Interviewer: The target is an endonuclease from Thermoplasmata, possibly just one domain of it, and the binder is a nanobody.

The target sequence: MKGTYILLMFLNLDKSIRIGKLGDMQFRNGWYVYIGSALNSLEGRIKRHLRSEKNHHWHIDFFSDHAKIKNVFFKEGTVKEECNVAHSFLESFDMVPNFGCSDCSCKSHLYVGEKTSFESIIENLQFEEFLQ

The starting nanobody: QVQLVESGGGLVQPRGSLRLSCAASGFTISTAVMSWYRQAPGKEREMVSTISRSGAVINYSDSVKGRFTISRDNAKNTVYLHMNSLKPEDTAVYYCNADTYKGEPWGQGTQVTVSS

The predicted pose of the binder on its target:
Amino acid sequence: MKGTYILLMFLNLDKSIRIGKLGDMQFRNGWYVYIGSALNSLEGRIKRHLRSEKNHHWHIDFFSDHAKIKNVFFKEGTVKEECNVAHSFLESFDMVPNFGCSDCSCKSHLYVGEKTSFESIIENLQFEEFLQ
Amino acid sequence: QVQLVESGGGLVQPRGSLRLSCAASGFTISTAVMSWYRQAPGKEREMVSTISRSGAVINYSDSVKGRFTISRDNAKNTVYLHMNSLKPEDTAVYYCNADTYKGEPWGQGTQVTVSS
């Protein structure tokens, strides 16, 4: 199954986190949304993010050591839809600059905002919750 | 018309301090990620610090972490760079940049010179 997924995450304390080559970034406590895609397996990719032990390969790997994944959402589709989804969040929420953008022209794949506002946009975009 | 104007540069002794200001006009900085960059003679322009739209996320380059502080005052439409413990290696032209949804304006830069 190919498509786009969203990680709804919570950072319980202000934290300085080393995000690969982006360096040390200071994050305010609160709710974050990460937007990613999978070309081969949505389930496989999502399960990788949920593992407690993994090699740090993507920016999200460094962030997820400190922020807890609360919910996962997905939508089957193409990789082009990932950028459209990211654009929708850019319009409404503050972004973590250059996060997760090595392979695309998007400004960020990680956003900060209010939980209920995130949940509203996720529902409006017709994402389904990934249940374990 | 969109404009960024830096000020506060000058000549300073090692271990001294400066505060740079970047005043924006023609847009409100509350909608922009604001950054400071610098360029030393013979070197490429490099990121110094970035602050997200709300200030929720801040980044510093390793070379300035612990010495420089970025802040924003959205009411004054101004971004600051407080520079402490200055070194000769900090000598550069410092540029303000805004990353807006519709464009990425740059200031003209302000010279900072730290005497050796």
């Amino acid at each position: 199954m190919k498509g786009t997924y969203i990680l709804l995450m919570f950072l319980n304390l202000d934290k300085s986190i080393r995000i690969g080559k982006l360096g040390d970034m200071q994050f305010r406590n609160g709710w974050y949304v990460y937007i990613g895609s999978a070309l081969n397996s949505l389930e496989g990719r999502i399960k990788r993010h949920l593992r407690s032990e993994k090699n740090h390969h993507w920016h999200i790997d460094f962030f997820s050591d400190h922020a807890k994944i609360k919910n996962v959402f997905f939508k089957e589709g193409t990789v082009k839809e990932e950028c459209n989804v990211a654009h929708s969040f850019l319009e409404s929420f503050d972004m973590v600059p250059n996060f997760g953008c090595s392979d695309c022209s998007c400004k960020s794949h990680l956003y900060v905002g209010e939980k209920t506002s995130f949940e509203s946009i996720i529902e409006n975009l017709q994402f389904e919750e990934f249940l374990q | 018309q969109v404009q960024l104007v830096e000020s506060g540069g000058g000549l300073v002794q090692p271990r001294g301090s400066l505060r740079l200001s970047c005043a924006a006009s023609g847009f409100t900085i509350s909608t922009a990620v604001m950054s400071w960059y610098r360029q030393a003679p013979g070197k490429e322009r490099e990121m110094v610090s970035t602050i997200s739209r709300s200030g929720a996320v801040i980044n510093y380059s390793d070379s300035v972490k612990g010495r420089f502080t970025i802040s924003r005052d959205n009411a004054k439409n101004t971004v600051y760079l407080h520079m402490n413990s200055l070194k000769p290696e900090d000598t550069a032209v410092y540029y303000c940049n805004a990353d807006t949804y519709k464009g990425e304006p740059w200031g003209q830069g302000t010279q900072v010179t730290v005497s050796s």

Where do they meet?

Designer: Mainly along the target's strand and loop from Leu22 to Arg28, and its loop from Phe93 to Pro97. The nanobody's CDR2 spans both, while CDR3 reaches the target's Lys107. Numbering is sequential along each chain. All the complexes are computer models, so structures and binding outcomes alike are predictions, not measurements.

Interviewer: Each variant is compared with the baseline, the best design so far. Substituted residues are the binder's, and their contact partners the target's. What about glutamate in place of Ala56 and glutamine in place of Ile58?

Designer: Both CDR2 residues make backbone-to-backbone hydrogen bonds, Ala56 with Arg28 and Ile58 with Gln26. Ala56 also rests against Arg28 and Val112. The modelled interface deteriorates sharply, leaving no reliable pose. Glutamate may be too large for this close approach.

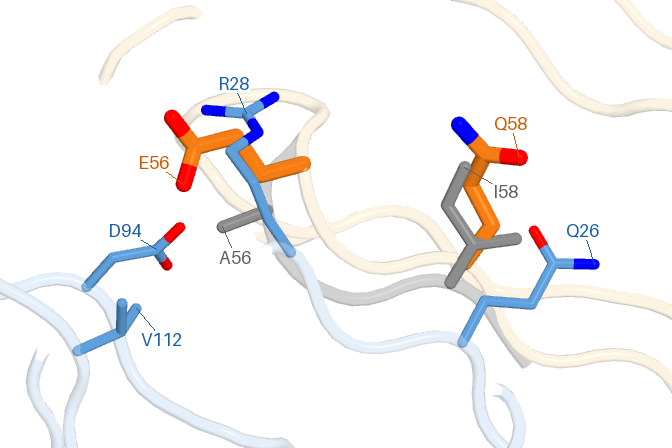
Glutamate in place of Ala56 and glutamine in place of Ile58, overlaid on the baseline pose near Gln26 and Arg28, with old side chains gray, new ones orange and target residues blue. Here and below, any dashes link polar atoms that lie close in one sampled model; a bond that most other predictions lack is treated as absent in the text.

Interviewer: And asparagine in place of Ser52, lysine in place of Arg53 and alanine in place of Ile58?

Designer: Ser52 hydrogen-bonds to Asp94, Arg53 to Asp94 and the backbone of Leu90 and Phe93, and Ile58 to Gln26. The calculation strongly disfavors the variant and finds no convincing placement. Lysine keeps arginine's charge but lacks its broad, flat tip, which may matter.

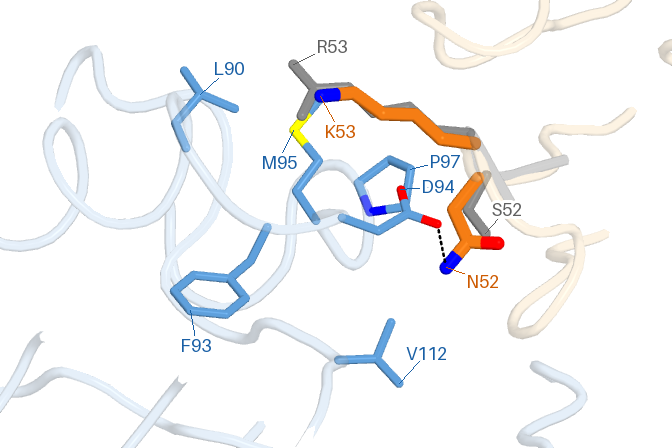
Lysine in place of Arg53 and asparagine in place of Ser52, near Leu90, Phe93 and Asp94.

Interviewer: Threonine in place of Ser54, leucine in place of Ile58 and asparagine in place of Asp99?

Designer: Ser54 bonds to Arg28 and Asp94, Ile58 to Gln26, and CDR3's Asp99 forms a salt bridge with Lys107. The set is predicted to be tolerated, without gain, so the baseline stays. Threonine and leucine preserve their predecessors' bonds, and asparagine hydrogen-bonds to Lys107, probably explaining the small effect.

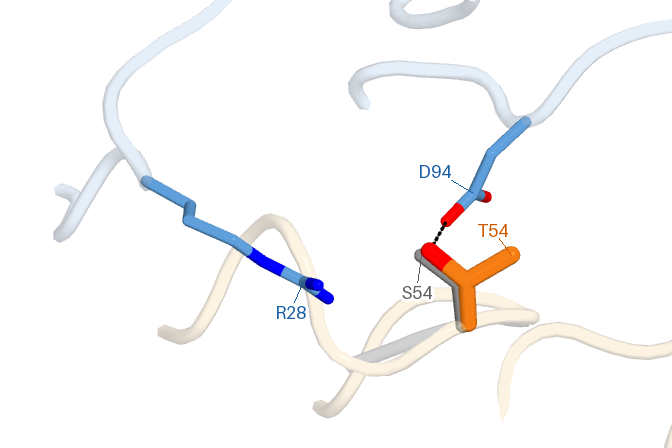
Threonine in place of Ser54, beside Arg28 and Asp94.

Interviewer: Lysine in place of Arg53, with isoleucine in place of Ala56?

Designer: Arg53 holds Leu90, Phe93 and Asp94, while Ala56 meets Arg28 and Val112. This is predicted to be very damaging, and the pose becomes uncertain. Lost arginine bonds or crowding by isoleucine could each be responsible.

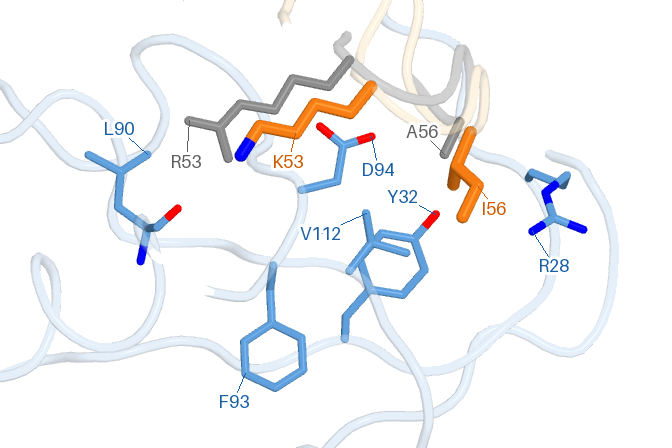
Isoleucine in place of Ala56 and lysine in place of Arg53, near Arg28, Phe93, Asp94 and Val112.

Interviewer: How about methionine in place of Ser52, valine in place of Arg53 and isoleucine in place of Tyr101?

Designer: The first two bond to Asp94, and CDR3's Tyr101 to His87. Binding is predicted to be far weaker, with no dependable pose. All three side chains lose their hydrogen-bonding groups, plausibly leaving Asp94 short of partners.

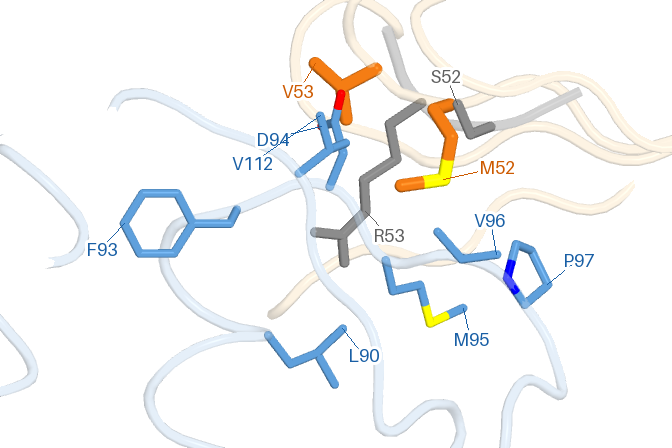
Methionine in place of Ser52 and valine in place of Arg53, around Phe93, Asp94 and Met95.

Interviewer: Glutamate in place of Gly55, aspartate in place of Asn59 and asparagine in place of Tyr101?

Designer: Gly55's backbone bonds to Arg28, Asn59 bonds to Leu22's backbone and touches Met25, and Tyr101 meets His87. The calculation heavily disfavors these and settles on no arrangement. Aspartate might be repelled by the target's nearby Asp24, though its part isn't isolated.

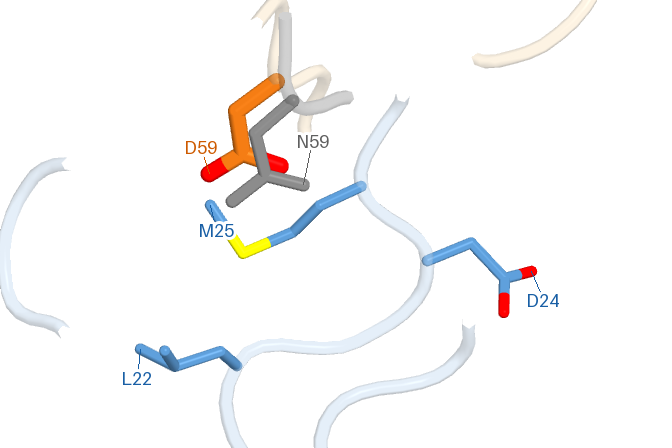
Aspartate in place of Asn59, near Leu22, Asp24 and Met25.

Interviewer: Valine in place of Gly55 and proline in place of Asp99?

Designer: Gly55 bonds to Arg28, and Asp99 pairs with Lys107. The variant is predicted to bind more weakly. Both new residues only graze those partners, although the binder's Thr100 gains contact with Met95. Glycine may permit a turn that valine resists, and proline cannot form a salt bridge.

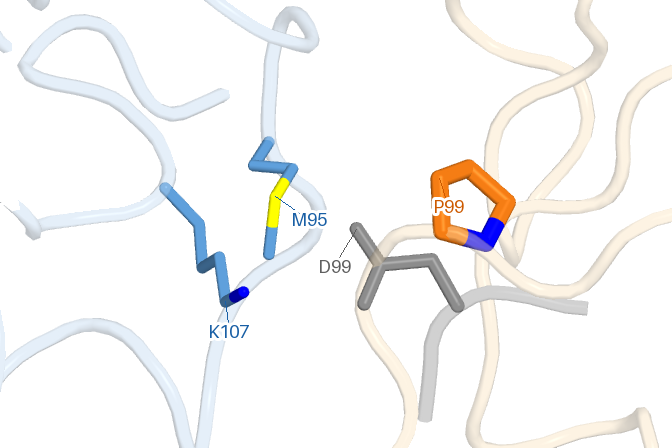
Proline in place of Asp99, near Met95 and Lys107.

Interviewer: Threonine in place of Ser54 and glycine in place of Thr100?

Designer: Ser54 bonds to Arg28 and Asp94, while CDR3's Thr100 has no lasting contact. The modelled interface improves, and this becomes the baseline. Threonine retains serine's contacts, and glycine adds none. Threonine might stiffen CDR2, but the contacts don't explain the gain.

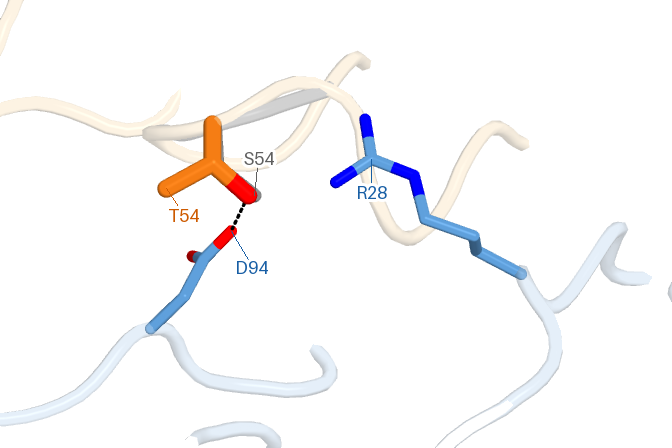
Threonine in place of Ser54, next to Arg28 and Asp94.

Interviewer: Isoleucine in place of Val33 and isoleucine in place of Ala56?

Designer: CDR1's Val33 lies against Met95 and Pro97, and Ala56 against Arg28 and Val112. The pair is predicted to impair binding severely, with no credible pose. Both add bulk where the fit may already be snug.

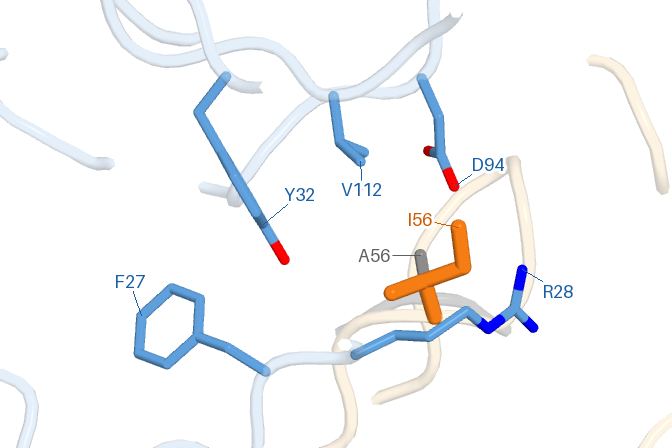
Isoleucine in place of Ala56, overlaid on the baseline pose near Arg28 and Val112.

Interviewer: Threonine in place of Val33 and tryptophan in place of Ser52?

Designer: Val33 covers Met95 and Pro97, and Ser52 bonds to Asp94. The modelled interface deteriorates greatly. The new threonine bonds to Asp94, and tryptophan presses against Arg28, Asp94 and Val112. However, the pose shifts and the binder's Thr54 loses its hold on Asp94. The large ring probably displaces the loop.

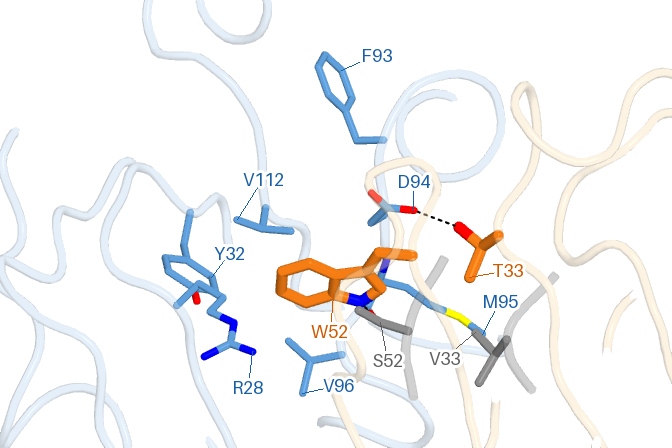
Tryptophan in place of Ser52 and threonine in place of Val33, near Arg28, Asp94, Met95 and Val112.

Interviewer: Leucine in place of Asn59, leucine in place of Tyr101 and serine in place of Glu104?

Designer: Asn59 bonds to Leu22's backbone. On this baseline, neither CDR3 residue touches the target consistently. The combination is predicted to be advantageous and is carried forward. Leu59 only brushes Leu22, Asp24 and Met25, the other two remain unengaged, and the binder's Val57 gains contact with Pro97. CDR2 may sit better, but no single substitution can take credit.

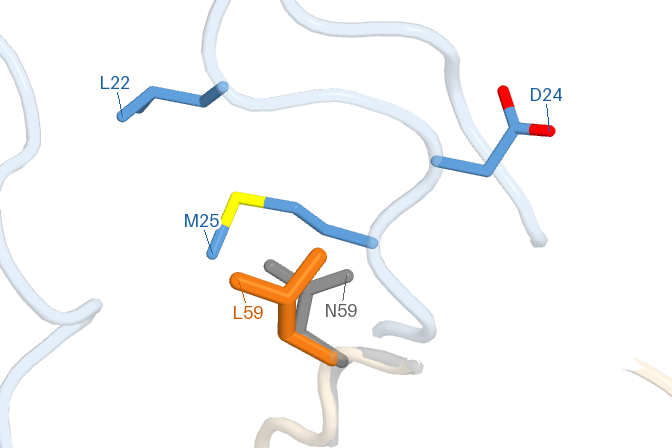
Leucine in place of Asn59, beside Leu22, Asp24 and Met25.

Interviewer: Threonine in place of Val33 and phenylalanine in place of Asp99?

Designer: Val33 touches Met95 and Pro97, while Asp99 currently has no stable partner. The calculation strongly disfavors the pair. Threonine keeps valine's contacts, and phenylalanine reaches Met95 and Asn98, so the contacts leave the loss unexplained. A hydroxyl may suit that nonpolar patch poorly.

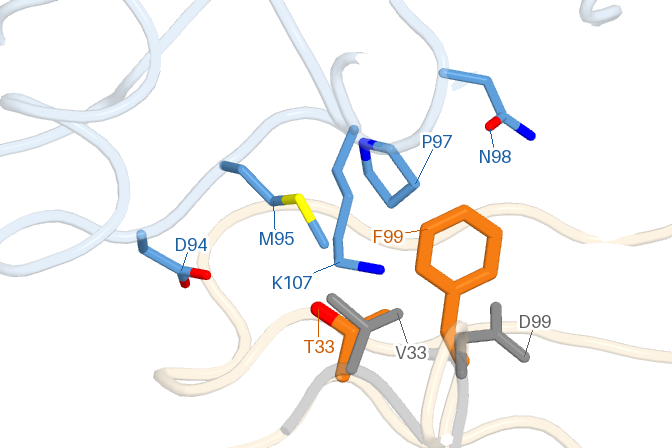
Threonine in place of Val33 and phenylalanine in place of Asp99, near Met95, Pro97 and Asn98.

Interviewer: Tyrosine in place of Arg53 and threonine in place of Gly100?

Designer: Arg53 bonds to Leu90, Phe93 and Asp94, while Gly100 skims Lys107. This variant is predicted to bind more tightly and becomes the baseline. Tyrosine lies against Phe93, Asp94 and Met95, keeping the backbone bond to Asp94. The restored threonine still only skims Lys107, but the binder's Asp99 regains its salt bridge and Leu101 reaches Leu90. A flat ring plausibly suits this partly nonpolar surface, though both substitutions may contribute.

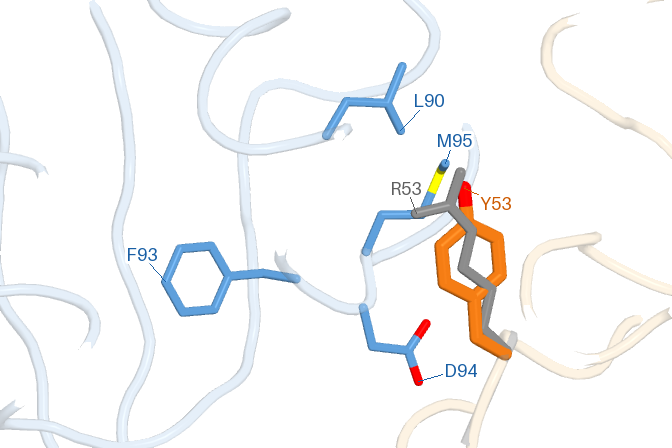
Tyrosine in place of Arg53, near Leu90, Phe93, Asp94 and Met95.

Interviewer: Leucine in place of Gly55, valine in place of Ile58 and isoleucine in place of Leu101?

Designer: Gly55 bonds to Arg28, Ile58 to Gln26, and Leu101 touches Leu90 and Lys107. These are predicted to be highly damaging, leaving the placement unresolved. Losing glycine's backbone freedom is a suspect, as in the other variants at that position.

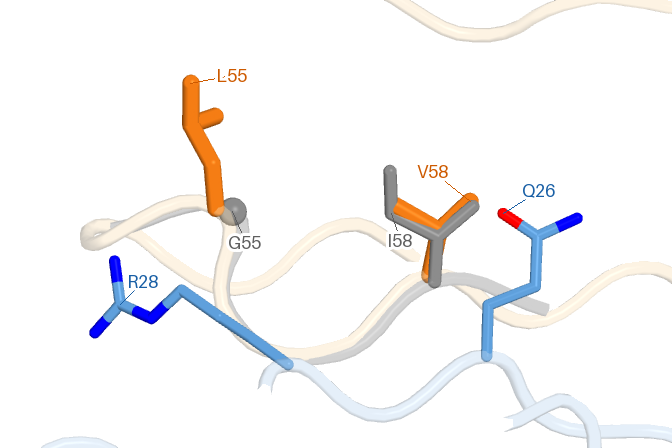
Valine in place of Ile58 and leucine in place of Gly55, near Gln26 and Arg28.

Interviewer: Tyrosine in place of Ile58 and tryptophan in place of Leu59?

Designer: Ile58 pairs with Gln26's backbone, and Leu59 lightly touches Leu22 through Met25. Predicted binding is much weaker, and no trustworthy pose emerges. Adjacent large rings may keep CDR2 from lying along the target's strand.

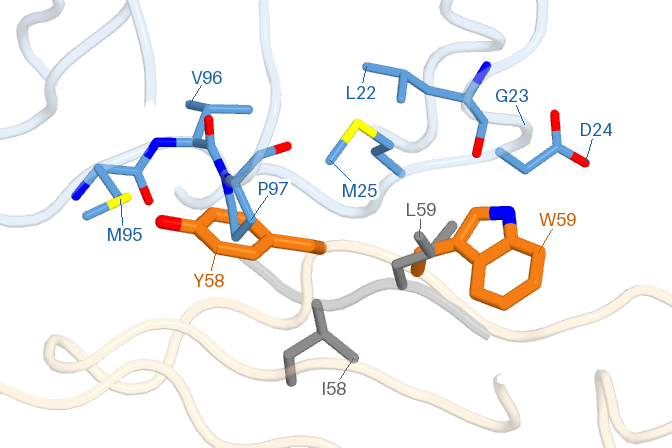
Tyrosine in place of Ile58 and tryptophan in place of Leu59, overlaid on the baseline pose near Leu22, Asp24 and Met25.

Interviewer: Valine in place of Thr54 and proline in place of Ile58?

Designer: Thr54 bonds to Arg28 and Asp94, and Ile58 to Gln26. The modelled interface deteriorates drastically, without a clear pose. Valine lacks a hydroxyl and proline a backbone NH, so each probably removes a hydrogen bond.

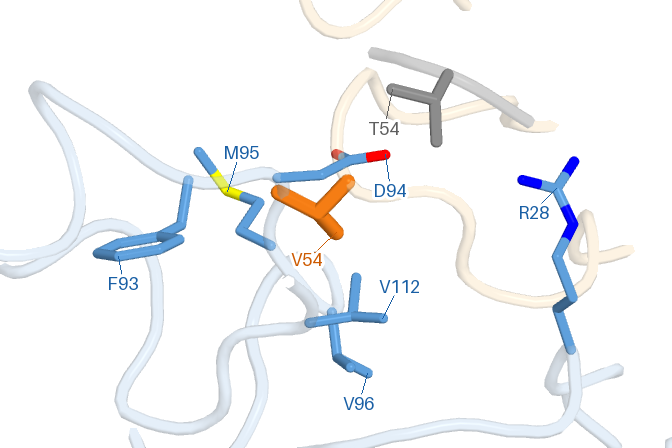
Valine in place of Thr54, overlaid on the baseline pose near Arg28 and Asp94.

Interviewer: Isoleucine in place of Leu59 and isoleucine in place of Asp99?

Designer: Leu59 grazes the strand around Met25, and Asp99 pairs with Lys107. This is predicted to impair binding greatly. The isoleucines touch Met25 and Lys107 respectively, but the salt bridge disappears. The binder's Tyr53 also loses Met95, and its Val57 loses Pro97. Those losses probably outweigh the new packing.

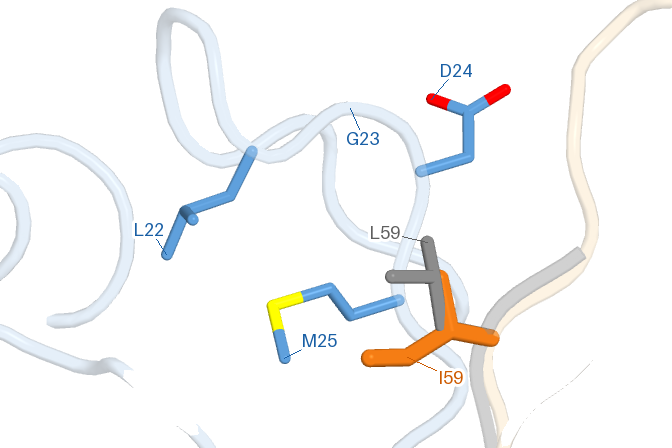
Isoleucine in place of Leu59, near Leu22, Asp24 and Met25.

Interviewer: Asparagine in place of Ser52 and serine in place of Thr54?

Designer: Both original residues hydrogen-bond to Asp94, and Thr54 also to Arg28. The calculation disfavors the variant by a wide margin. Those bonds survive and asparagine adds one to Met95's backbone, but serine loses threonine's packing against Asp94. The binder's Tyr53 and Val57 again lose Met95 and Pro97. Close fit seems to matter more than an extra hydrogen bond.

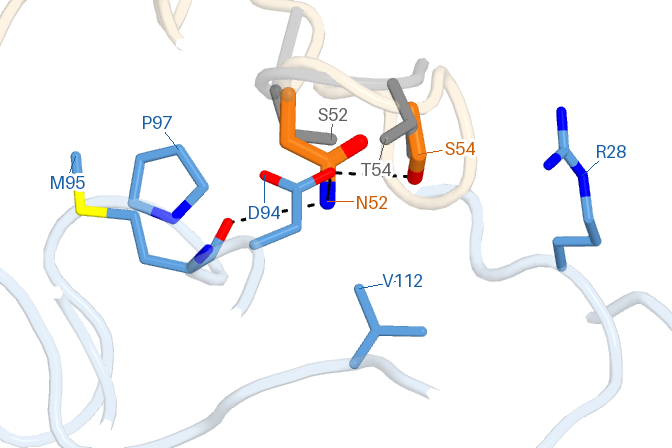
Serine in place of Thr54 and asparagine in place of Ser52, near Arg28, Asp94 and Met95.

Interviewer: Which design comes out best overall?

Designer: The baseline carrying Tyr53, Thr54, Leu59, Leu101 and Ser104, with position 100 back to threonine. It is predicted to bind far more tightly than the start, with a confidently modelled interface.

Its sequence: QVQLVESGGGLVQPRGSLRLSCAASGFTISTAVMSWYRQAPGKEREMVSTISYTGAVILYSDSVKGRFTISRDNAKNTVYLHMNSLKPEDTAVYYCNADTLKGSPWGQGTQVTVSS

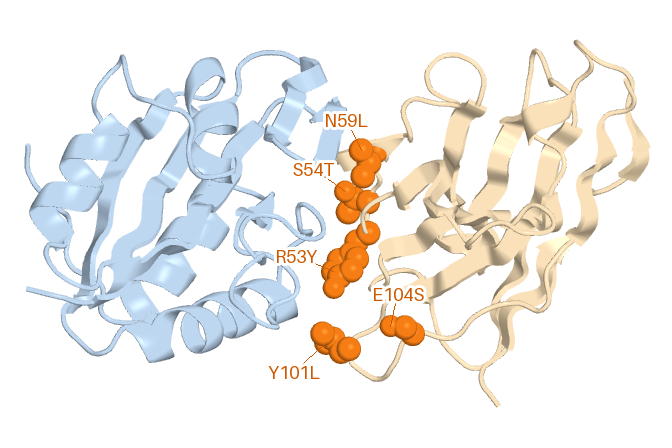
The whole final complex, with the target pale blue, the binder pale orange and side chains that differ from the start as orange spheres.

Interviewer: What does this target want from a binder?

Designer: The predictions favor a closely fitted CDR2, although the substitutions come in groups, so individual preferences are inferences. Around the target's Asp94, they favor small hydroxyl side chains, serine at binder position 52 and threonine at 54, with tyrosine at 53 covering the target's Phe93 and Met95. The binder's Gly55, Ala56 and Ile58 supply backbone bonds to the target's Arg28 and Gln26, with leucine tolerated at 58 and favored in combination at 59. Valines at binder positions 33 and 57 cover the nonpolar patch around the target's Pro97.

At the edges, the binder's Asp62, Lys65 and Asp99 pair with the target's Arg18, Asp24 and Lys107 respectively, and its Leu101 meets the target's Leu90. The calculations argue against larger side chains at binder positions 52, 55 and 56, replacing Val33, lysine or valine at 53, proline at 58, and nonpolar residues at 54 or 99.